The starting design was a 125-residue nanobody that lay across a strand of its target, a bacterial GIY-YIG nuclease family protein. All structures and binding effects here are model predictions, and experiments might show otherwise. Residues are numbered sequentially along each chain, not by an antibody scheme.

Target sequence: MEYYVYVLRSTKFERNYVGFTRNVSKRLRQHKAGKNKSTKPYLSWKLLFFESFQTKAEALEREKFLKTGKGREYIKSAPWRN

Starting nanobody: QVQLQESGGGLVQPGGSLRLSCAASGLSINELYMGWFRQAPGKEREFVAMIIVSQDFTDYADSVKGRFTISRDNGKNTVYLQMDSLKPEDTAVYYCAAAPRRGLWSFAESSYASWGQGTQVTVSS

The predicted pose of the binder on its target:
Amino acid sequence: MEYYVYVLRSTKFERNYVGFTRNVSKRLRQHKAGKNKSTKPYLSWKLLFFESFQTKAEALEREKFLKTGKGREYIKSAPWRN
Amino acid sequence: QVQLQESGGGLVQPGGSLRLSCAASGLSINELYMGWFRQAPGKEREFVAMIIVSQDFTDYADSVKGRFTISRDNGKNTVYLQMDSLKPEDTAVYYCAAAPRRGLWSFAESSYASWGQGTQVTVSS
Repeated sequence: MEYYVYVLRSTKFERNYVGFTRNVSKRLRQHKAGKNKSTKPYLSWKLLFFESFQTKAEALEREKFLKTGKGREYIKSAPWRN
Repeated sequence: QVQLQESGGGLVQPGGSLRLSCAASGLSINELYMGWFRQAPGKEREFVAMIIVSQDFTDYADSVKGRFTISRDNGKNTVYLQMDSLKPEDTAVYYCAAAPRRGLWSFAESSYASWGQGTQVTVSS
């Protein structure tokens, strides 16, 4: 059973979004269609990276970390995407 | 240990089409993150397309969106890159790449553990 923590970057604004899902394809379509309250104002979005986990608890713990100040520094630390 | 074999490269005129194949062995493509990269003469290798077969998820570099399509055939354990409306700028060696479907993944070539030997695509009049 797989769980994903993913990070999006806005194509128009200096914003990242951290999310949790079991279905990356469906969740990204929802974001790009403006169906998420938090990401709709900053459309459009591209995927930077994701991490997979075998348990929901591990994924939720990772999502929580990536939403902290240290998590933001980690996201800035590499060119995940061109 | 995953092994990748590309095929389908060649010479084509601008506006033409080619389909590249990447046959995987060692693991099912359902257990892999897979992608295509390309390297033009004198340039760094760049991301083209990726697929997560198990999630039915695909994404593309901006330069190829709408022209290239990545797909799969689970029965043949093979991923394809359909390249339409080819331009001279698409001339490059195209590489298939794969990583086990676990842990961190990104669009960077460092995310991929296994690479094919490449297939040449030349778009010329």

CDR3 paired backbone to backbone with the target, Gly103 with target Ser52 and Trp105 with target Phe50. The binder's Tyr33, Ile52 and Trp105 gathered around that phenylalanine, while CDR2 reached the helix carrying target Val24, Ser25 and Leu28. Salt bridges joined binder Arg101 to target Glu2 and binder Asp59 to target Arg81.

The first round tried Gln55→Met/Arg101→Phe, and the binder was predicted to bind the target less avidly. Gln55 had hydrogen-bonded to the backbone of target Arg22 and Val24, and Arg101 to target Tyr4, besides pairing with Glu2. Both new side chains touched target Phe50, but that packing apparently could not repay the lost polar bonds.

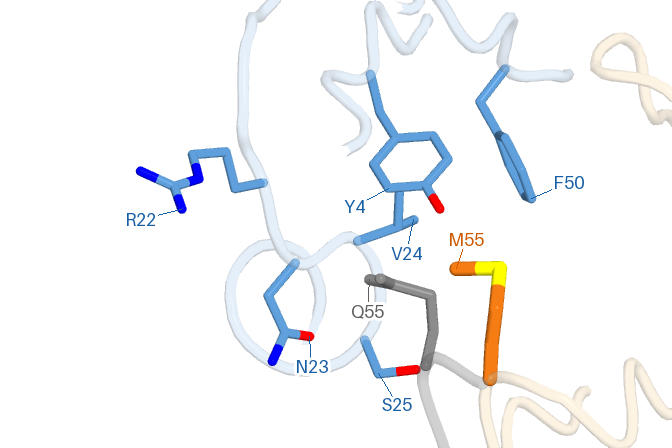
Gln55→Met near target Tyr4, Arg22, Val24 and Phe50, with the old side chain gray, the new one orange and target residues blue. Dashes in these pictures mark polar contacts in a single prediction; the text counts only contacts that most of the models share.

The Arg102→Glu/Ser106→Val/Phe107→Tyr variant, set against the unchanged parent sequence, was a weaker predicted binder. Position 102 lost only a glancing contact. Residues 106 and 107, however, left target Trp80 and Arg81 for the strand around Leu47, and binder Asp59 lost its salt bridge. Releasing the target's C-terminal loop probably outweighed the new strand contacts.

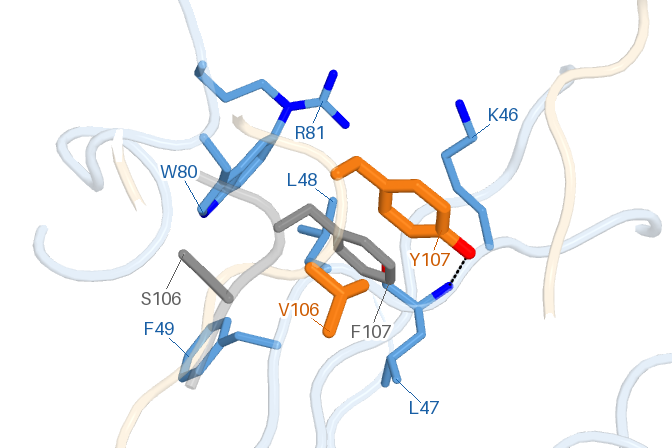
Ser106→Val and Phe107→Tyr near target Lys46, Leu47, Leu48, Trp80 and Arg81.

The Tyr33→Phe/Arg102→Met/Ser106→Tyr/Phe107→Met variant was predicted to bind far worse. It could not be placed reliably, so its contacts are unknown. It removed the hydroxyl that had bonded to target Ser52 and changed both residues holding the CDR3 end against target Trp80.

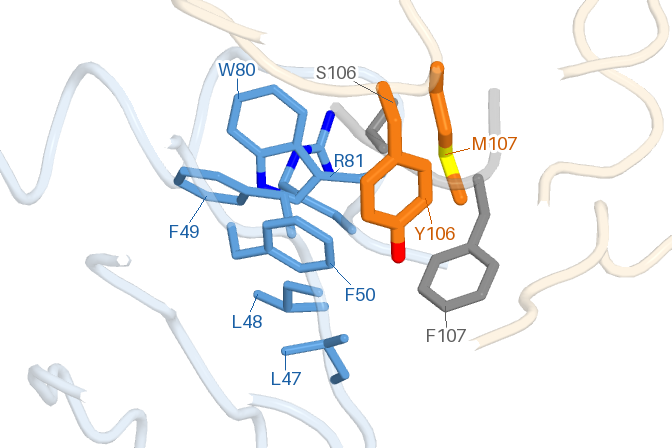
Ser106→Tyr and Phe107→Met with target Leu47, Leu48, Trp80 and Arg81.

With Ile52→Thr/Phe57→Met, the binder was expected to bind more avidly, and this became the parent sequence. Thr52 gave up the contact with target Phe50, while Met57 picked it up, keeping target Ser25 but leaving Val24, Leu28 and Leu47. Binder Gln55 gained a backbone hydrogen bond to Ser25. With so much packing lost, the contacts do not readily explain the gain.

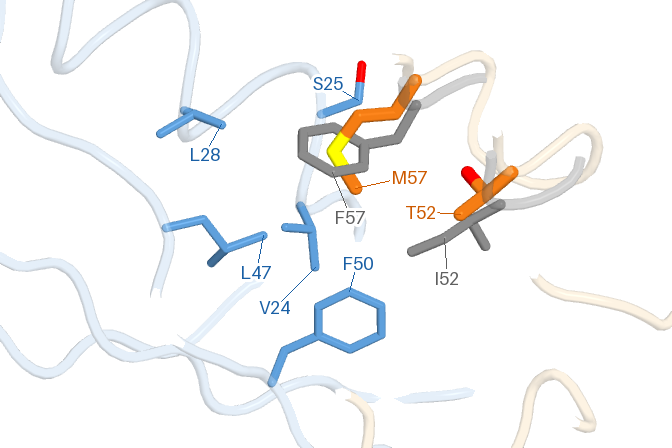
Ile52→Thr and Phe57→Met beside target Val24, Ser25, Leu28, Leu47 and Phe50.

The Thr52→Leu/Met57→Phe/Phe107→Pro variant was a stronger predicted binder than that parent and succeeded it. Leu52 reached target Tyr4 and Phe50, and the restored Phe57 covered target Val24, Leu28, Leu47 and Phe50. Pro107 kept only the contact with target Arg81, but binder Trp105 now reached target Leu47. Fuller hydrophobic cover around Phe50 plausibly helped, although proline may also have stiffened CDR3.

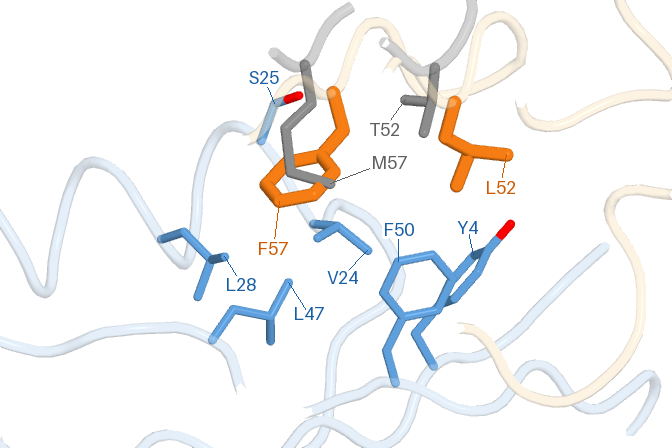
Thr52→Leu and Met57→Phe among target Tyr4, Val24, Leu28, Leu47 and Phe50.

The Leu52→Arg/Leu104→Val/Ser106→Asp/Glu109→Arg variant was computed to bind far worse, with no dependable docking arrangement. In the parent, Leu52 lay on aromatic rings, Leu104 on target Phe49, Glu51 and Trp80, and Ser106 against Phe49 and Trp80, bonding to the latter's backbone. Glu109 made no lasting contact. Introducing charges at 52 and 106, where they would be costly to bury, was a likely problem.

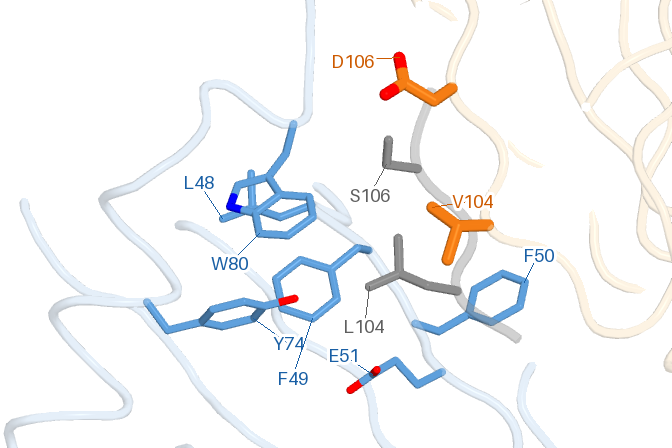
Leu104→Val and Ser106→Asp, laid onto the earlier design's pose, near target Phe49, Glu51 and Trp80.

With Arg101→Met/Glu109→Ser, the binder was predicted to bind far less avidly. Met101 only brushed target Glu2 and Ser52, and Ser109 merely grazed target Asn82. Since Glu109 had held nothing steadily, the broken salt bridge to Glu2 is the likelier cause: methionine offers much of arginine's length without its charge.

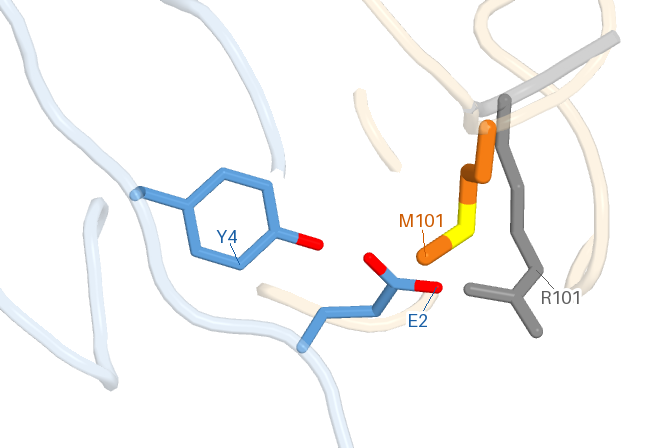
Arg101→Met beside target Glu2 and Tyr4.

The Leu52→Val/Trp105→Leu variant, compared with the parent sequence, was a much weaker binder in the model. Both smaller residues still touched target Phe50, and the backbone pairing at 105 survived, but Val52 lost target Tyr4 and Leu105 lost target Leu47. New framework bonds to target Asn82 did not compensate, suggesting that this hydrophobic patch needed filling out to its edges.

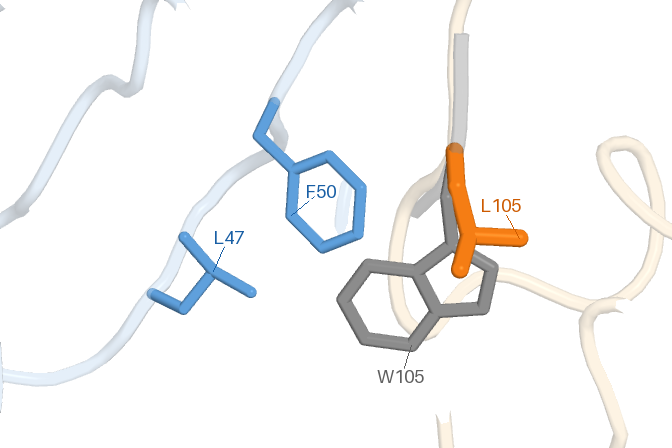
Trp105→Leu against target Leu47 and Phe50.

The Phe57→Arg/Arg101→Glu/Ser106→Trp variant was predicted to bind far worse and found no convincing position. Each replacement was suspect: a charge where Phe57 had met hydrophobic side chains, an acid facing target Glu2, and a bulky ring where serine had fitted against target Trp80.

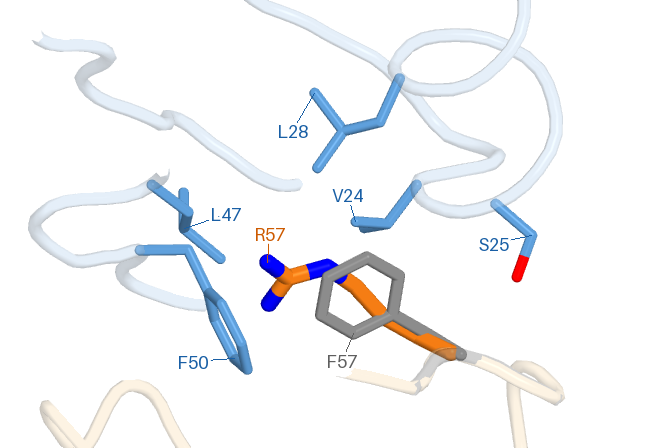
Phe57→Arg, superimposed on the earlier design's pose, with target Val24, Leu28, Leu47 and Phe50.

With Phe57→Tyr/Gly103→Phe/Ser106→Gly, the binder was expected to bind much less avidly. Tyr57 kept target Ser25, Leu28 and Leu47 but lost Val24 and Phe50. Phe103 no longer hydrogen-bonded to target Ser52, and Gly106 let go of target Phe49 and Trp80. A side chain at 103 may have obstructed the close approach that backbone pairing requires.

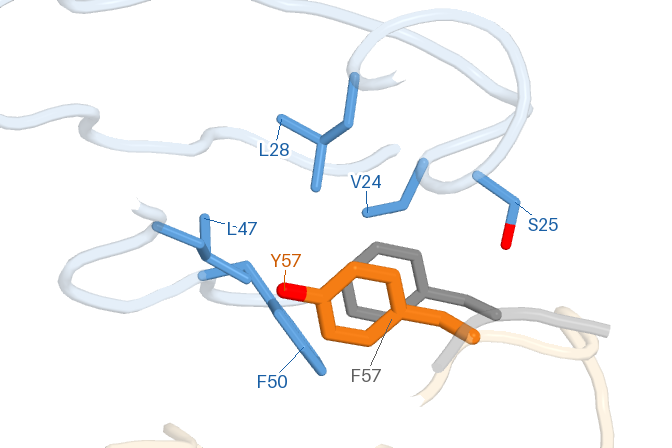
Phe57→Tyr beside target Val24, Ser25, Leu28, Leu47 and Phe50.

The Tyr33→Ile/Gln55→Asp/Phe57→Leu/Ala113→Asp variant was a stronger predicted binder and became the parent sequence. Ile33 met target Phe50, from which Tyr33 had drifted. Leu57 nestled among target Val24, Ser25, Leu28 and Phe50, giving up Leu47, while Asp113 stayed off the interface. Asp55 left target Tyr4 and hydrogen-bonded to the backbone of Val24 and Ser25 and to the serine itself. A short carboxylate suits the exposed amides at the start of a helix, although its contribution was not isolated.

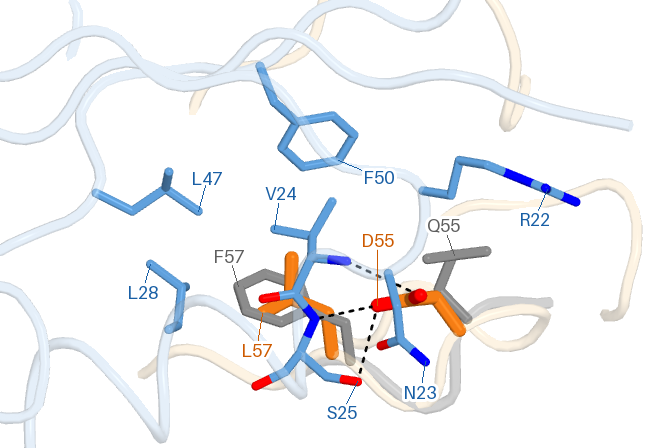
Gln55→Asp and Phe57→Leu at target Val24, Ser25, Leu28 and Phe50.

The Leu52→Thr/Gly103→Asn/Trp105→Met/Ser106→His variant was computed to bind far worse than this new parent, and its placement was uncertain. Thr52 had appeared in an improved design before, which directs suspicion toward the CDR3 residues that had run along the target from Ser52 to Phe49.

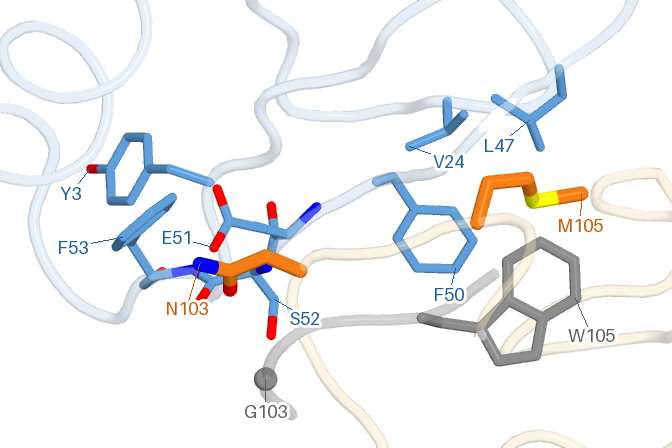
Gly103→Asn and Trp105→Met, laid onto the earlier design's pose, near target Leu47, Phe50 and Ser52.

With Arg102→Thr/Gly103→Asn, the binder was predicted to bind far less avidly, again without a trustworthy pose. In the parent, Arg102 had joined Arg101 in pairing with target Glu2. Threonine could not supply that charge, and asparagine may have crowded the glycine's place against target Ser52.

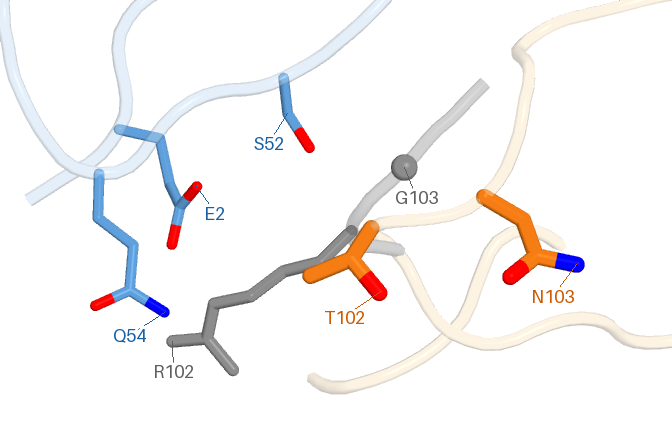
Arg102→Thr and Gly103→Asn, overlaid on the earlier design's pose, with target Glu2, Ser52 and Gln54.

The Asp55→Ile/Ser106→Leu variant, set against the parent sequence, was a much weaker predicted binder. Ile55 rested on target Tyr4, abandoning the hydrogen bonds to the helix. Leu106 touched target Pro79 and Trp80 but lost the bond to Trp80's backbone, and binder Asp59 and Pro107 released target Arg81. Both sites seemed to prefer small polar side chains to added hydrophobic bulk.

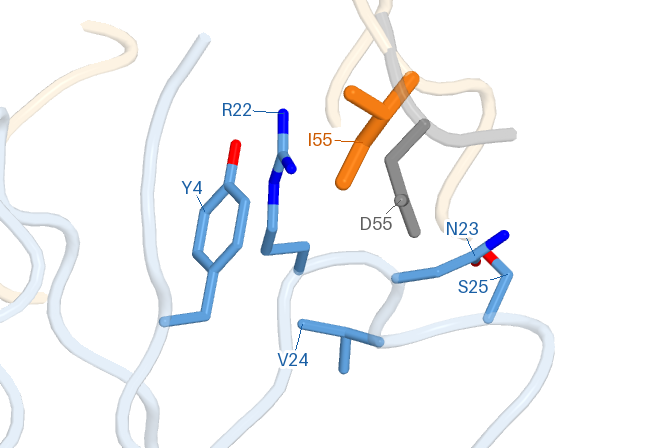
Asp55→Ile near target Tyr4, Val24 and Ser25.

The Leu57→Gly/Asp59→Met/Gly103→Ala/Trp105→Lys variant was predicted to bind far worse, with no reliable complex to inspect. It removed the side chain covering target Val24 and Leu28, the charge facing target Arg81 and the ring lying on target Phe50, so little can be concluded about alanine at 103.

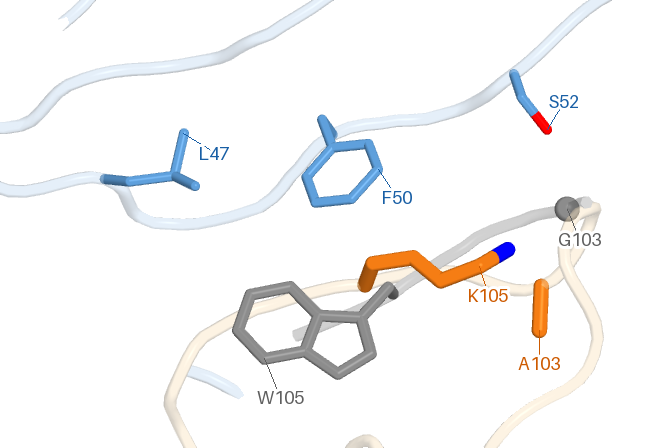
Gly103→Ala and Trp105→Lys with target Leu47, Phe50 and Ser52.

With Ser54→Tyr/Arg101→Ser/Gly103→Leu/Ser106→Tyr, the binder was expected to bind much less avidly and could not be docked with confidence. Ser54 had only skimmed target Tyr4. The other replacements removed a partner of target Glu2 and enlarged small residues lying against target Ser52 and Trp80, any of which could have unseated CDR3.

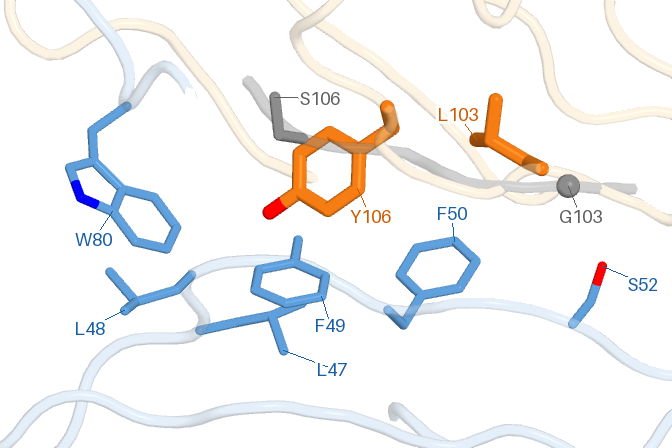
Gly103→Leu and Ser106→Tyr near target Phe49, Phe50, Ser52 and Trp80.

The best design was therefore the one from the eleventh round, differing from the start by Tyr33→Ile/Ile52→Leu/Gln55→Asp/Phe57→Leu/Phe107→Pro/Ala113→Asp. It was predicted to bind far better than the starting nanobody, through a confidently modelled interface.

Final nanobody: QVQLQESGGGLVQPGGSLRLSCAASGLSINELIMGWFRQAPGKEREFVAMILVSDDLTDYADSVKGRFTISRDNGKNTVYLQMDSLKPEDTAVYYCAAAPRRGLWSPAESSYDSWGQGTQVTVSS

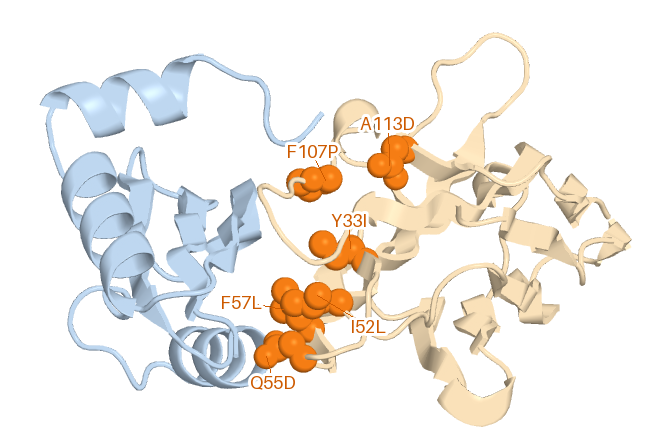
The whole final complex, with the target pale blue, the binder pale orange and side chains that differ from the start shown as orange spheres.

For this target, the predictions favored a hydrophobic cluster around its Phe50, built from binder Ile33, Met50, Leu52, Leu57 and the large ring of Trp105, with Leu104 covering target Phe49 and Trp80. Around that core they favored specific polar partners: aspartate at 55 for the start of the target's helix, aspartate at 59 for its Arg81, and arginines at 101 and 102 for its Glu2. CDR3 fared best with glycine at 103, pairing with target Ser52, and serine at 106, bonding to the backbone of target Trp80, while proline at 107 was accommodated against Arg81. Every variant that replaced Arg101, Gly103, Trp105 or Ser106 was predicted to bind worse, though always with other replacements alongside. On that evidence, the predictions argue against putting charge into the hydrophobic core, crowding the small CDR3 positions, or trading the surrounding salt bridges and hydrogen bonds for extra hydrophobic contact.